The target is an ester cyclase from Streptosporangiales, and the binder is a nanobody. Both chains are numbered sequentially from the first residue shown, not by an antibody scheme.

Target sequence: MEKLQATAREFYTAIDSQDWNTVERLVTPDFVAQVSDSSPMELPAWRQQLEMFHQGFPDGHHIIDEYVIGANAVVTRCRFQGTHTGVFHEIAPTGRDVSAGVIHIDHFIDGKIARHLGQLNMLGMLSQLRATPERD
Starting nanobody: QVQLQESGGGLVQPGGSLRLSCAASGFTFSDYDMRWYRQAPGEEREFVAFIDPKGTTINYADSVKGRFTISRDNGKNTLYLQMNSLKPEDTAVYFCVAKTRYSESSWGQGTQVTVSS

A model of the two together, with the target as the first chain:
């Protein structure tokens, strides 16, 4: 139980730091990720998507508020936080801070992550970038 | 305690150049993302430029791209903004901003840039 939580924490730290050697060590060879409504992604495609997030939010990172530990799964309730200082989804950098809720489920096989599922509050995130309540 | 002091502002004619500096102290400068923001009277603060700790990731607002160059000298704990082809629309107070991944932004006091005929 505590080992799965420690692995999940290491996984998100590696993602935030763009430490792809550590990410590759922590996942199974047939790792699949699926975030929000995406098609399932193998590690190279998922890495490319995360690199697009890091392009828009070079300081982007996860704050893990809660763990729920199963026999072979860890659920993390997170906030993704960062400042929009690069291009993100064709939106020029606004310099605005974002904090968006995301829930992940990580399924383990033999102590490694085999499936990474996530649901990001993308609407909330995009609304913060457009700053609708604080129009200039 | 993070301390940031901007300098190099002034009055310049359209088409001219200025170089802003930001002297940093009270923190490990080479660990921080550095940014320039600006604020014209009656306007909200506007993002200008970003540079990561190693200087390998650099981004600009569309309004300044191609005219401004952000750089840093980690040996001198100093951030720079080279401003070329200045326009009246660039008139603002320019702020140096420092941040790590897990910290709040720290802001300098600002330096005035005025572009006027």
């Amino acid at each position: 139980m505590e080992k799965l939580q420690a692995t999940a924490r290491e996984f998100y730290t590696a993602i935030d730091s763009q430490d792809w050697n550590t990410v590759e060590r922590l996942v199974t060879p047939d790792f699949v990720a699926q975030v929000s409504d995406s098609s399932p992604m193998e590690l190279p495609a998922w890495r490319q998507q995360l690199e697009m997030f890091h392009q828009g939010f070079p300081d982007g990172h996860h704050i893990i508020d809660e763990y729920v530990i199963g026999a072979n799964a860890v659920v993390t309730r997170c906030r993704f936080q960062g400042t929009h200082t690069g291009v993100f989804h064709e939106i020029a950098p606004t310099g605005r801070d974002v904090s968006a809720g995301v829930i992940h489920i990580d399924h383990f096989i033999d102590g490694k992550i085999a499936r990474h599922l996530g649901q990001l509050n993308m609407l909330g995130m995009l609304s913060q970038l457009r700053a609708t309540p604080e129009r200039d | 305690q993070v301390q940031l002091q901007e300098s190099g502002g002034g009055l310049v004619q359209p088409g001219g150049s200025l170089r802003l500096s930001c002297a940093a102290s009270g923190f490990t400068f080479s660990d921080y993302d550095m940014r320039w923001y600006r604020q014209a009277p009656g306007e909200e603060r506007e993002f200008v430029a970003f540079i990561d700790p190693k200087g390998t990731t650099i981004n600009y607002a569309d309004s300044v791209k191609g005219r401004f160059t952000i750089s840093r000298d980690n040996g001198k704990n100093t951030l720079y903004l080279q401003m070329n082809s200045l326009k009246p629309e660039d008139t603002a107070v320019y702020f140096c901003v420092a941040k790590t991944r897990y910290s709040e932004s720290s802001w300098g006091q600002g330096t005035q840039v005025t572009v006027s005929s």

Everything said here about structure or binding was computed by a model, and none of it was measured.

The first step took the starting nanobody as the parent sequence, the best design so far, and made the edit K99→R in CDR3. The model said that this weakened the interface with the target. The parent's K99 formed a salt bridge with the target's D59. R99 turned instead to the target's D97, with a hydrogen bond to its T83. Both side chains are positively charged, so charge alone doesn't separate them; perhaps arginine's bulkier head group suited this spot less well. The parent sequence stayed as it was.

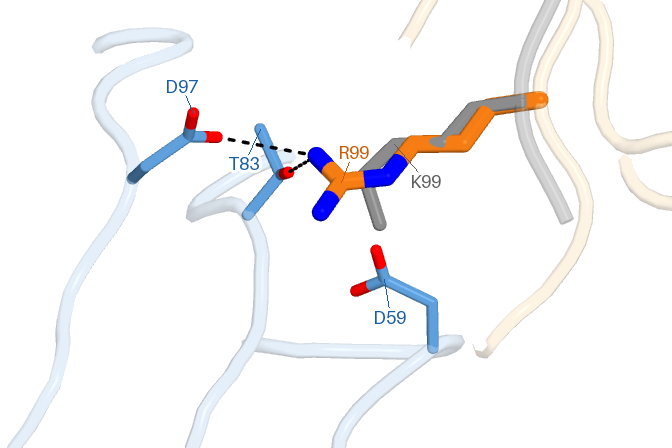
K99→R in close-up, with the old side chain in gray, the new one in orange, and the target's D59, T83 and D97 in blue. The close-ups each come from a single predicted structure, whose polar contacts are dashed; the text follows the consensus of the predictions, so the two can differ.

The next step stayed in CDR3 with Y102→F. For this binder, the edit was predicted to hinder binding. In the parent sequence, Y102 lay against the target's H61, and F102 kept no lasting contact with the target. The two side chains differ only by a hydroxyl group, so that group probably helped tyrosine hold its place. The edit was not kept.

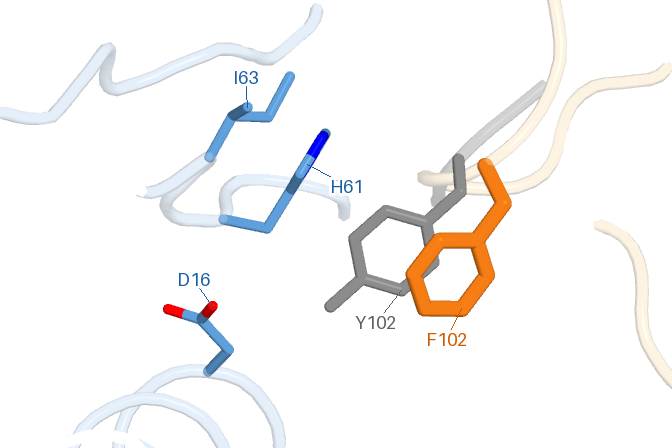
Y102→F in close-up, with the target's D16, H61 and I63.

The same position was then given a different ring, Y102→H. Relative to the parent sequence, the edit made the modelled interaction with the target weaker. Like phenylalanine, H102 lost the contact with the target's H61. Histidine is aromatic but smaller than tyrosine and also lacks its hydroxyl, which fits the same inference. Y102 remained.

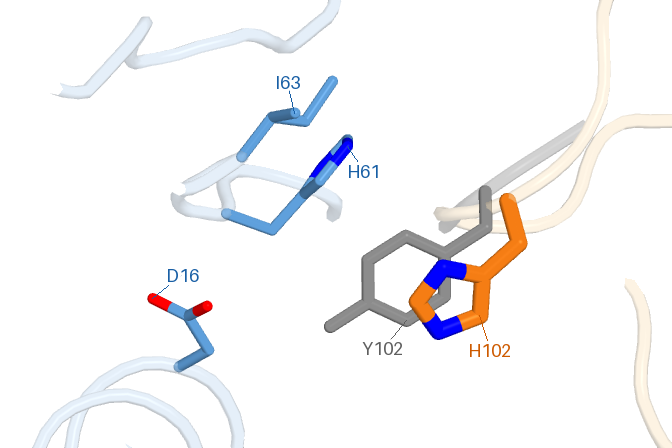
Y102→H in close-up, with the target's D16, H61 and I63.

Here the edit was R101→D, again in CDR3, and predicted binding to the target was greatly diminished by it. R101 had rested against the target's D16, D59 and H61, while its backbone hydrogen-bonded to H61. With D101, the model could not settle on a reliable placement for the binder. The likely reason is charge: the edit set a negative side chain beside two acidic target residues. The parent sequence carried on unchanged.

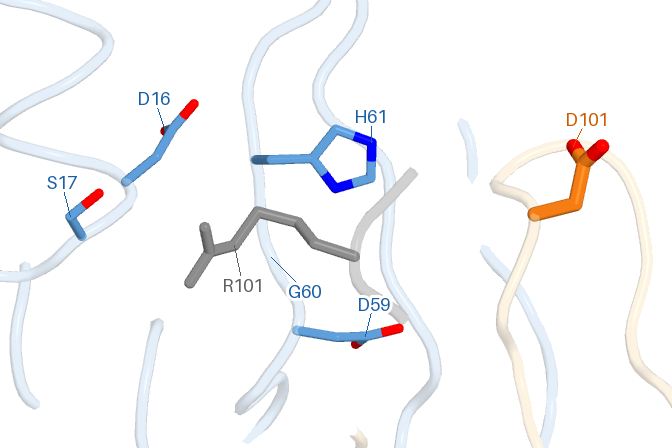
R101→D in close-up, laid onto the earlier design's pose, with the target's D16, S17, D59, G60 and H61.

The next step moved to CDR2 with F50→L. What it did to predicted binding, relative to the parent sequence, was reduce it, and by a wide margin. F50 sat against the target's P58 and T85. With L50 the model again gave no trustworthy placement, so there are no new contacts to compare. Leucine is greasy too, but it has no flat aromatic ring, and that may be what was missed. F50 stayed.

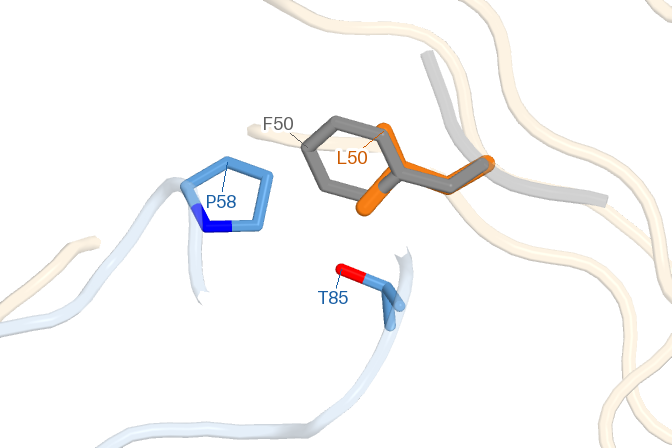
F50→L in close-up, with the target's P58 and T85.

Then came D33→S in CDR1, binder against target: a predicted regression from the parent sequence. This one is instructive, because D33 sat near the target's D59, negative beside negative, and removing that charge might have been expected to help. S33 made no lasting contact of its own. Nearby, the binder's R35 lost its hydrogen bond to the target's T83 and its contacts with T83 and T85, although R101 gained a hydrogen bond to the backbone of G60. The acid may have helped to keep R35 in place. D33 was retained.

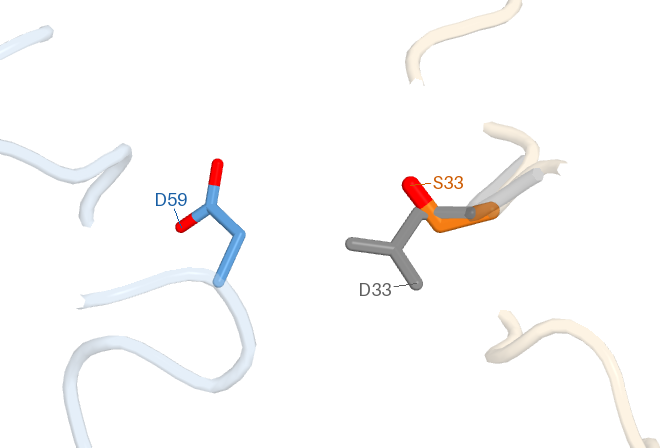
D33→S in close-up, with the target's D59.

The next edit was T100→N, in CDR3. The model said it weakened the interface with the target severely. T100 had no lasting contact with the target, and the N100 variant had no dependable placement. The contacts therefore don't explain the loss. The parent sequence was unchanged.

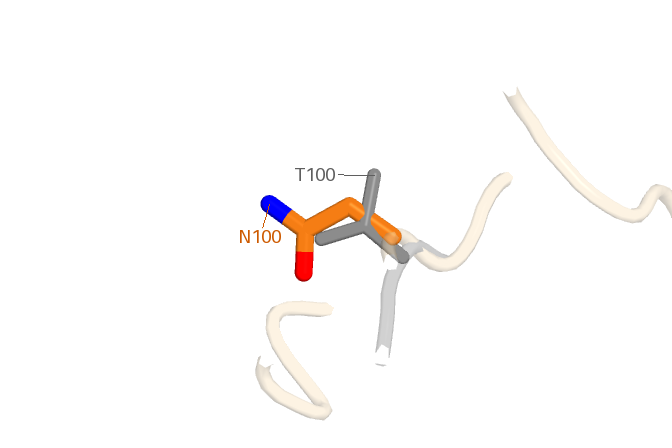
T100→N in close-up, where no target residue is close enough to be drawn.

Back in CDR2, the edit was F50→V. For this binder, it was predicted to hinder binding. V50 still touched the target's T85 but no longer reached P58, and the binder's R35 also lost its contact with T85. Valine is much smaller than phenylalanine, so it probably filled less of the space there. F50 stayed again.

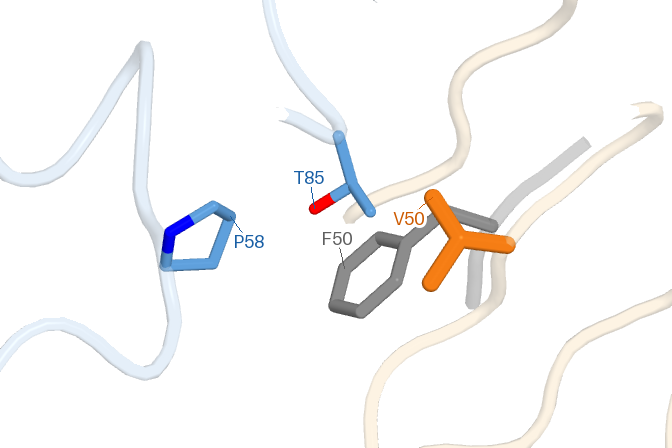
F50→V in close-up, with the target's P58 and T85.

The next step was R101→Y. Relative to the parent sequence, the edit made the computed interaction with the target much weaker. The contacts of R101 with D16, D59 and H61 had no reliable replacement, since the model found no firm placement for the Y101 variant. A bulky, uncharged ring was probably a poor substitute for a long, flexible side chain between two acids. R101 was kept.

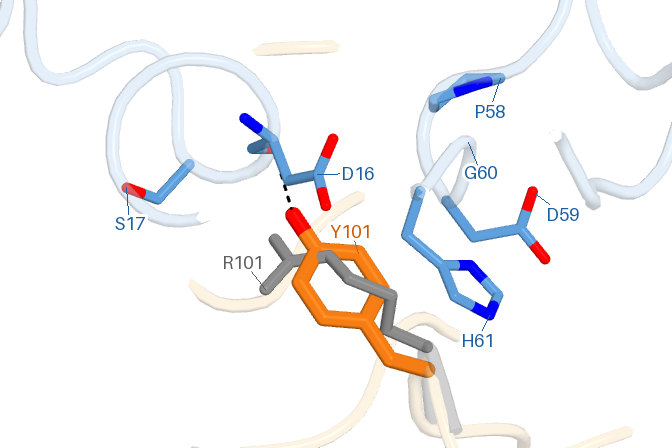
R101→Y in close-up, with the target's D16, S17, P58, D59, G60 and H61.

Here the edit was E104→P, late in CDR3, and predicted binding to the target was enhanced by it. Neither E104 nor P104 held a lasting contact with the target. The binder's E44 did gain a contact with the target's P133, but the same contact appeared with K99→R and Y102→F, which both did worse, so it is a weak explanation. Proline stiffens a backbone, and a steadier loop is one possible reason. The edit was carried forward, and the parent sequence now had P104.

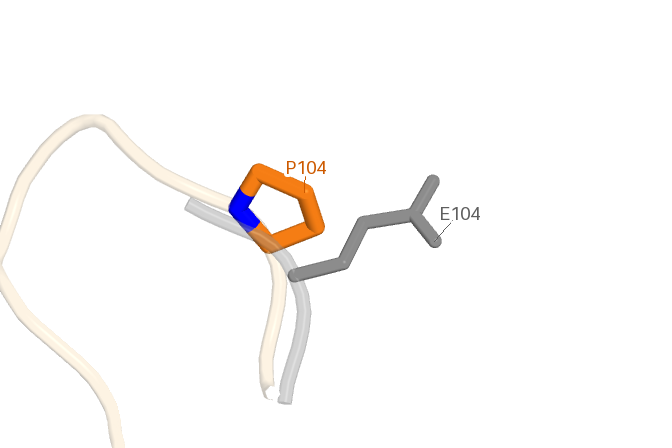
E104→P in close-up, where no target residue is close enough to be drawn.

On this new parent sequence, K99→R was tried again. What it did to predicted binding was reduce it. This time R99 kept the salt bridge with the target's D59, added one with D97 and hydrogen-bonded to T83. More polar contacts did not mean a better prediction. Losing D59 can't be the whole story of the earlier K99→R result either, while a poorer fit for the bulkier head group remains possible. K99 stayed.

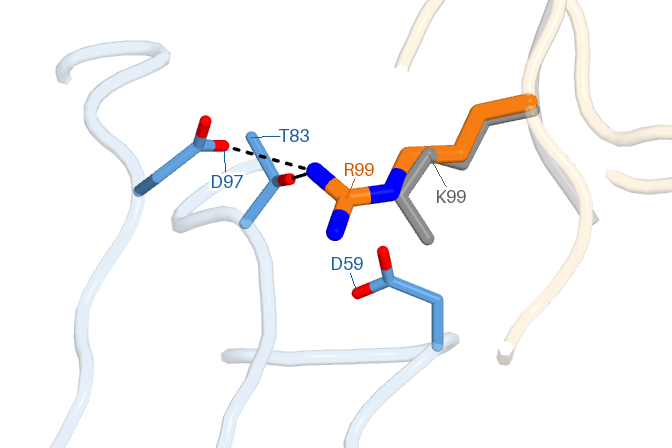
K99→R in close-up on the parent sequence with P104, with the target's D59, T83 and D97.

The next step was D33→E, binder against target: a predicted improvement on the parent sequence. The negative charge remained, still close to the target's D59, on a side chain one carbon longer. Elsewhere, the binder's R101 gained a contact with D59. The extra length may have let the acid sit better among its neighbours, though the contacts don't prove it. The parent sequence now carried E33 and P104.

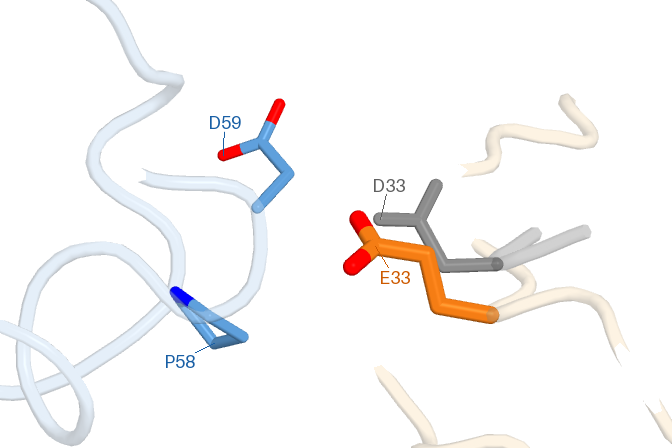
D33→E in close-up, with the target's P58 and D59.

F50→N came next. The model said that it weakened the interface with the target severely. N50 gained a hydrogen bond to the target's T85 and still touched that residue, but it lost P58, and the binder's F47 lost its contact with T94. Asparagine is small and polar, so one hydrogen bond probably didn't make up for the lost aromatic surface. F50 remained.

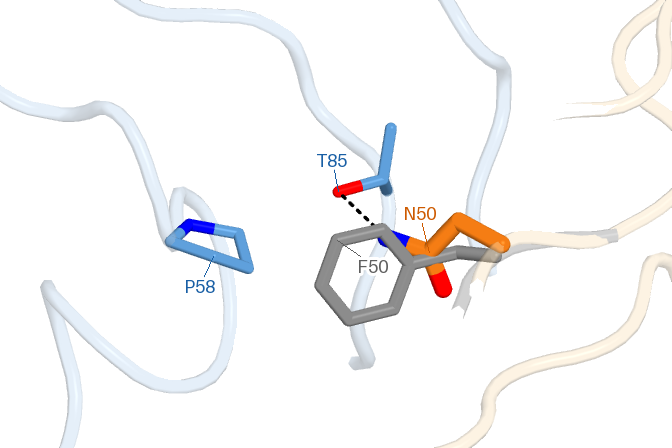
F50→N in close-up, with the target's P58 and T85.

At position 33, the edit was now E33→K. For this binder, it was predicted to hinder binding badly. On paper, a positive charge near the target's D59 looks attractive, yet the model found no reliable placement. The binder already had R35 and K99 in salt bridges with D59, so a third positive group may have been one too many. E33 stayed.

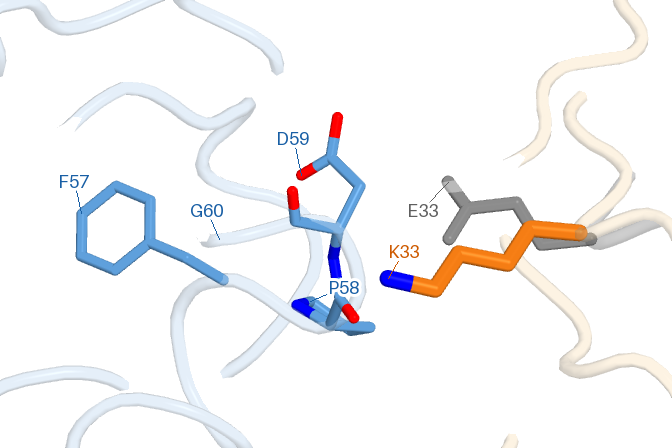
E33→K in close-up, laid onto the earlier design's pose, with the target's F57, P58, D59 and G60.

The next step was R101→Q. Relative to the parent sequence, the edit made the predicted interaction with the target neither stronger nor weaker. Q101 still lay against the target's D16, D59 and H61, and its side chain hydrogen-bonded to the backbones of D16 and G60. It lost the contacts with S17 and G60 that R101 had made by packing. Glutamine is also long and polar, which may be why it could stand in without the charge. With no predicted gain, the parent sequence kept R101.

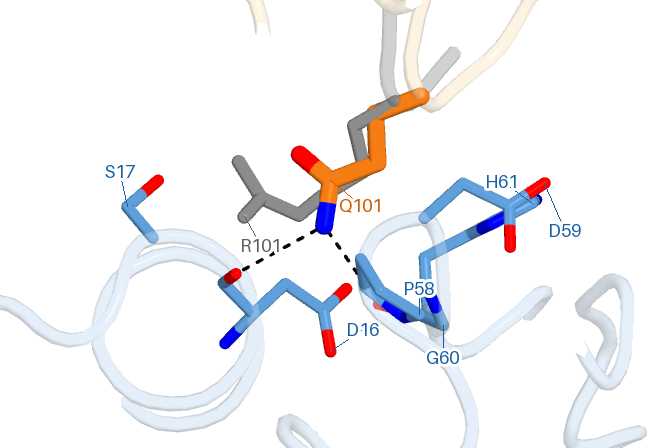
R101→Q in close-up, with the target's D16, S17, P58, D59, G60 and H61.

Here the edit was T100→Q, and predicted binding to the target was enhanced by it. Q100, like T100, held no lasting contact with the target. Around it, the binder's K99 came to rest against D59 and Y102 against D16, while R101 lost its backbone hydrogen bond to H61. The effect was perhaps indirect, through the way the loop settled. The parent sequence now had E33, Q100 and P104.

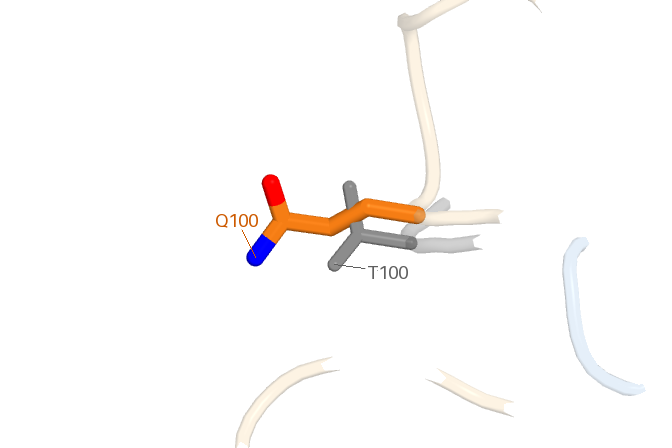
T100→Q in close-up, where no target residue is close enough to be drawn.

The next step was E33→F. What it did to predicted binding, relative to the parent sequence, was essentially nothing. F33 lay against the target's P58 and D59, and R101 gained a hydrogen bond to the backbone of P58. Against that, R35 lost its salt bridge with D59, K99 its contact with D59, and R101 its contact with S17. New aromatic contact may have paid for the lost charge pairing. E33 was kept.

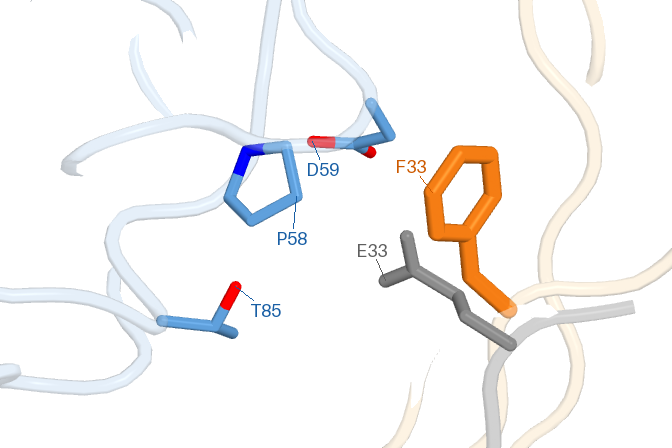
E33→F in close-up, with the target's P58, D59 and T85.

Then came R101→H, binder against target: a predicted regression from the parent sequence. H101 hydrogen-bonded to the backbones of D16 and P58 and still touched D59, but the packing against D16, S17, G60 and H61 was gone. Histidine is shorter than arginine, so it probably covered less of the target. R101 stayed.

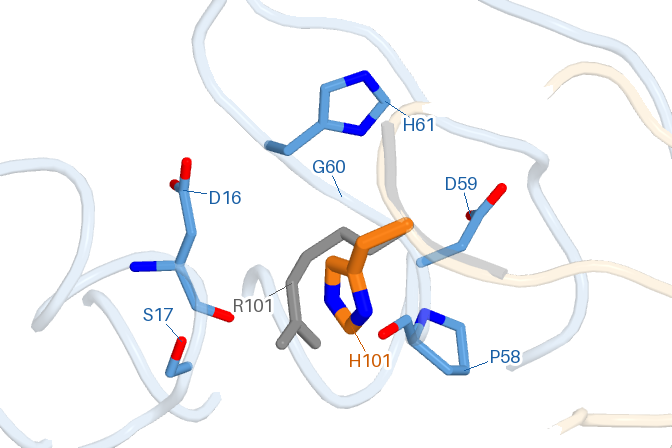
R101→H in close-up, with the target's D16, S17, P58, D59, G60 and H61.

That left the parent sequence with D33→E, T100→Q and E104→P as the best design overall, predicted to bind far better than the starting nanobody.

Final nanobody: QVQLQESGGGLVQPGGSLRLSCAASGFTFSDYEMRWYRQAPGEEREFVAFIDPKGTTINYADSVKGRFTISRDNGKNTLYLQMNSLKPEDTAVYFCVAKQRYSPSSWGQGTQVTVSS

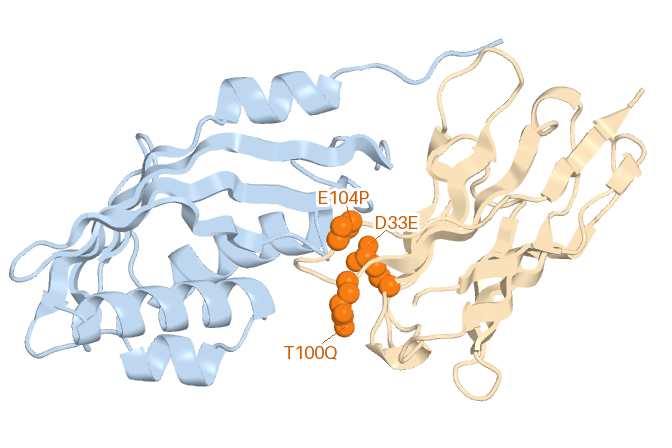
The whole final complex, with the target in pale blue, the binder in pale orange, and the side chains that differ from the start as orange spheres.

So what does this target want from a binder? The predictions favor a cluster of binder residues around the target's D59. R35 and K99 both form salt bridges with it, and lysine was preferred to arginine at 99 on both backgrounds. At 33, glutamate did best, phenylalanine matched it, and serine and lysine did worse, so a simple rule about charge doesn't hold there.

At 101, the predictions favor a long, flexible, polar side chain: arginine or glutamine, not aspartate, tyrosine or histidine. At 102 they favor tyrosine, which touches D16 and H61 in the final model. At 50 they favor phenylalanine against P58 and T85; leucine, valine and asparagine all lost ground. Y37, F47 and N59 also touch the target, around T85 and G95, but they were never varied, so their importance is untested.

Positions 100 and 104 touch nothing on the target, yet edits there mattered in the predictions. Glutamine helped at 100 and asparagine hurt, though on different backgrounds, and proline helped at 104. The things to avoid are an acid at 101, a small or polar residue at 50, and the assumption that an added hydrogen bond or salt bridge must improve the design.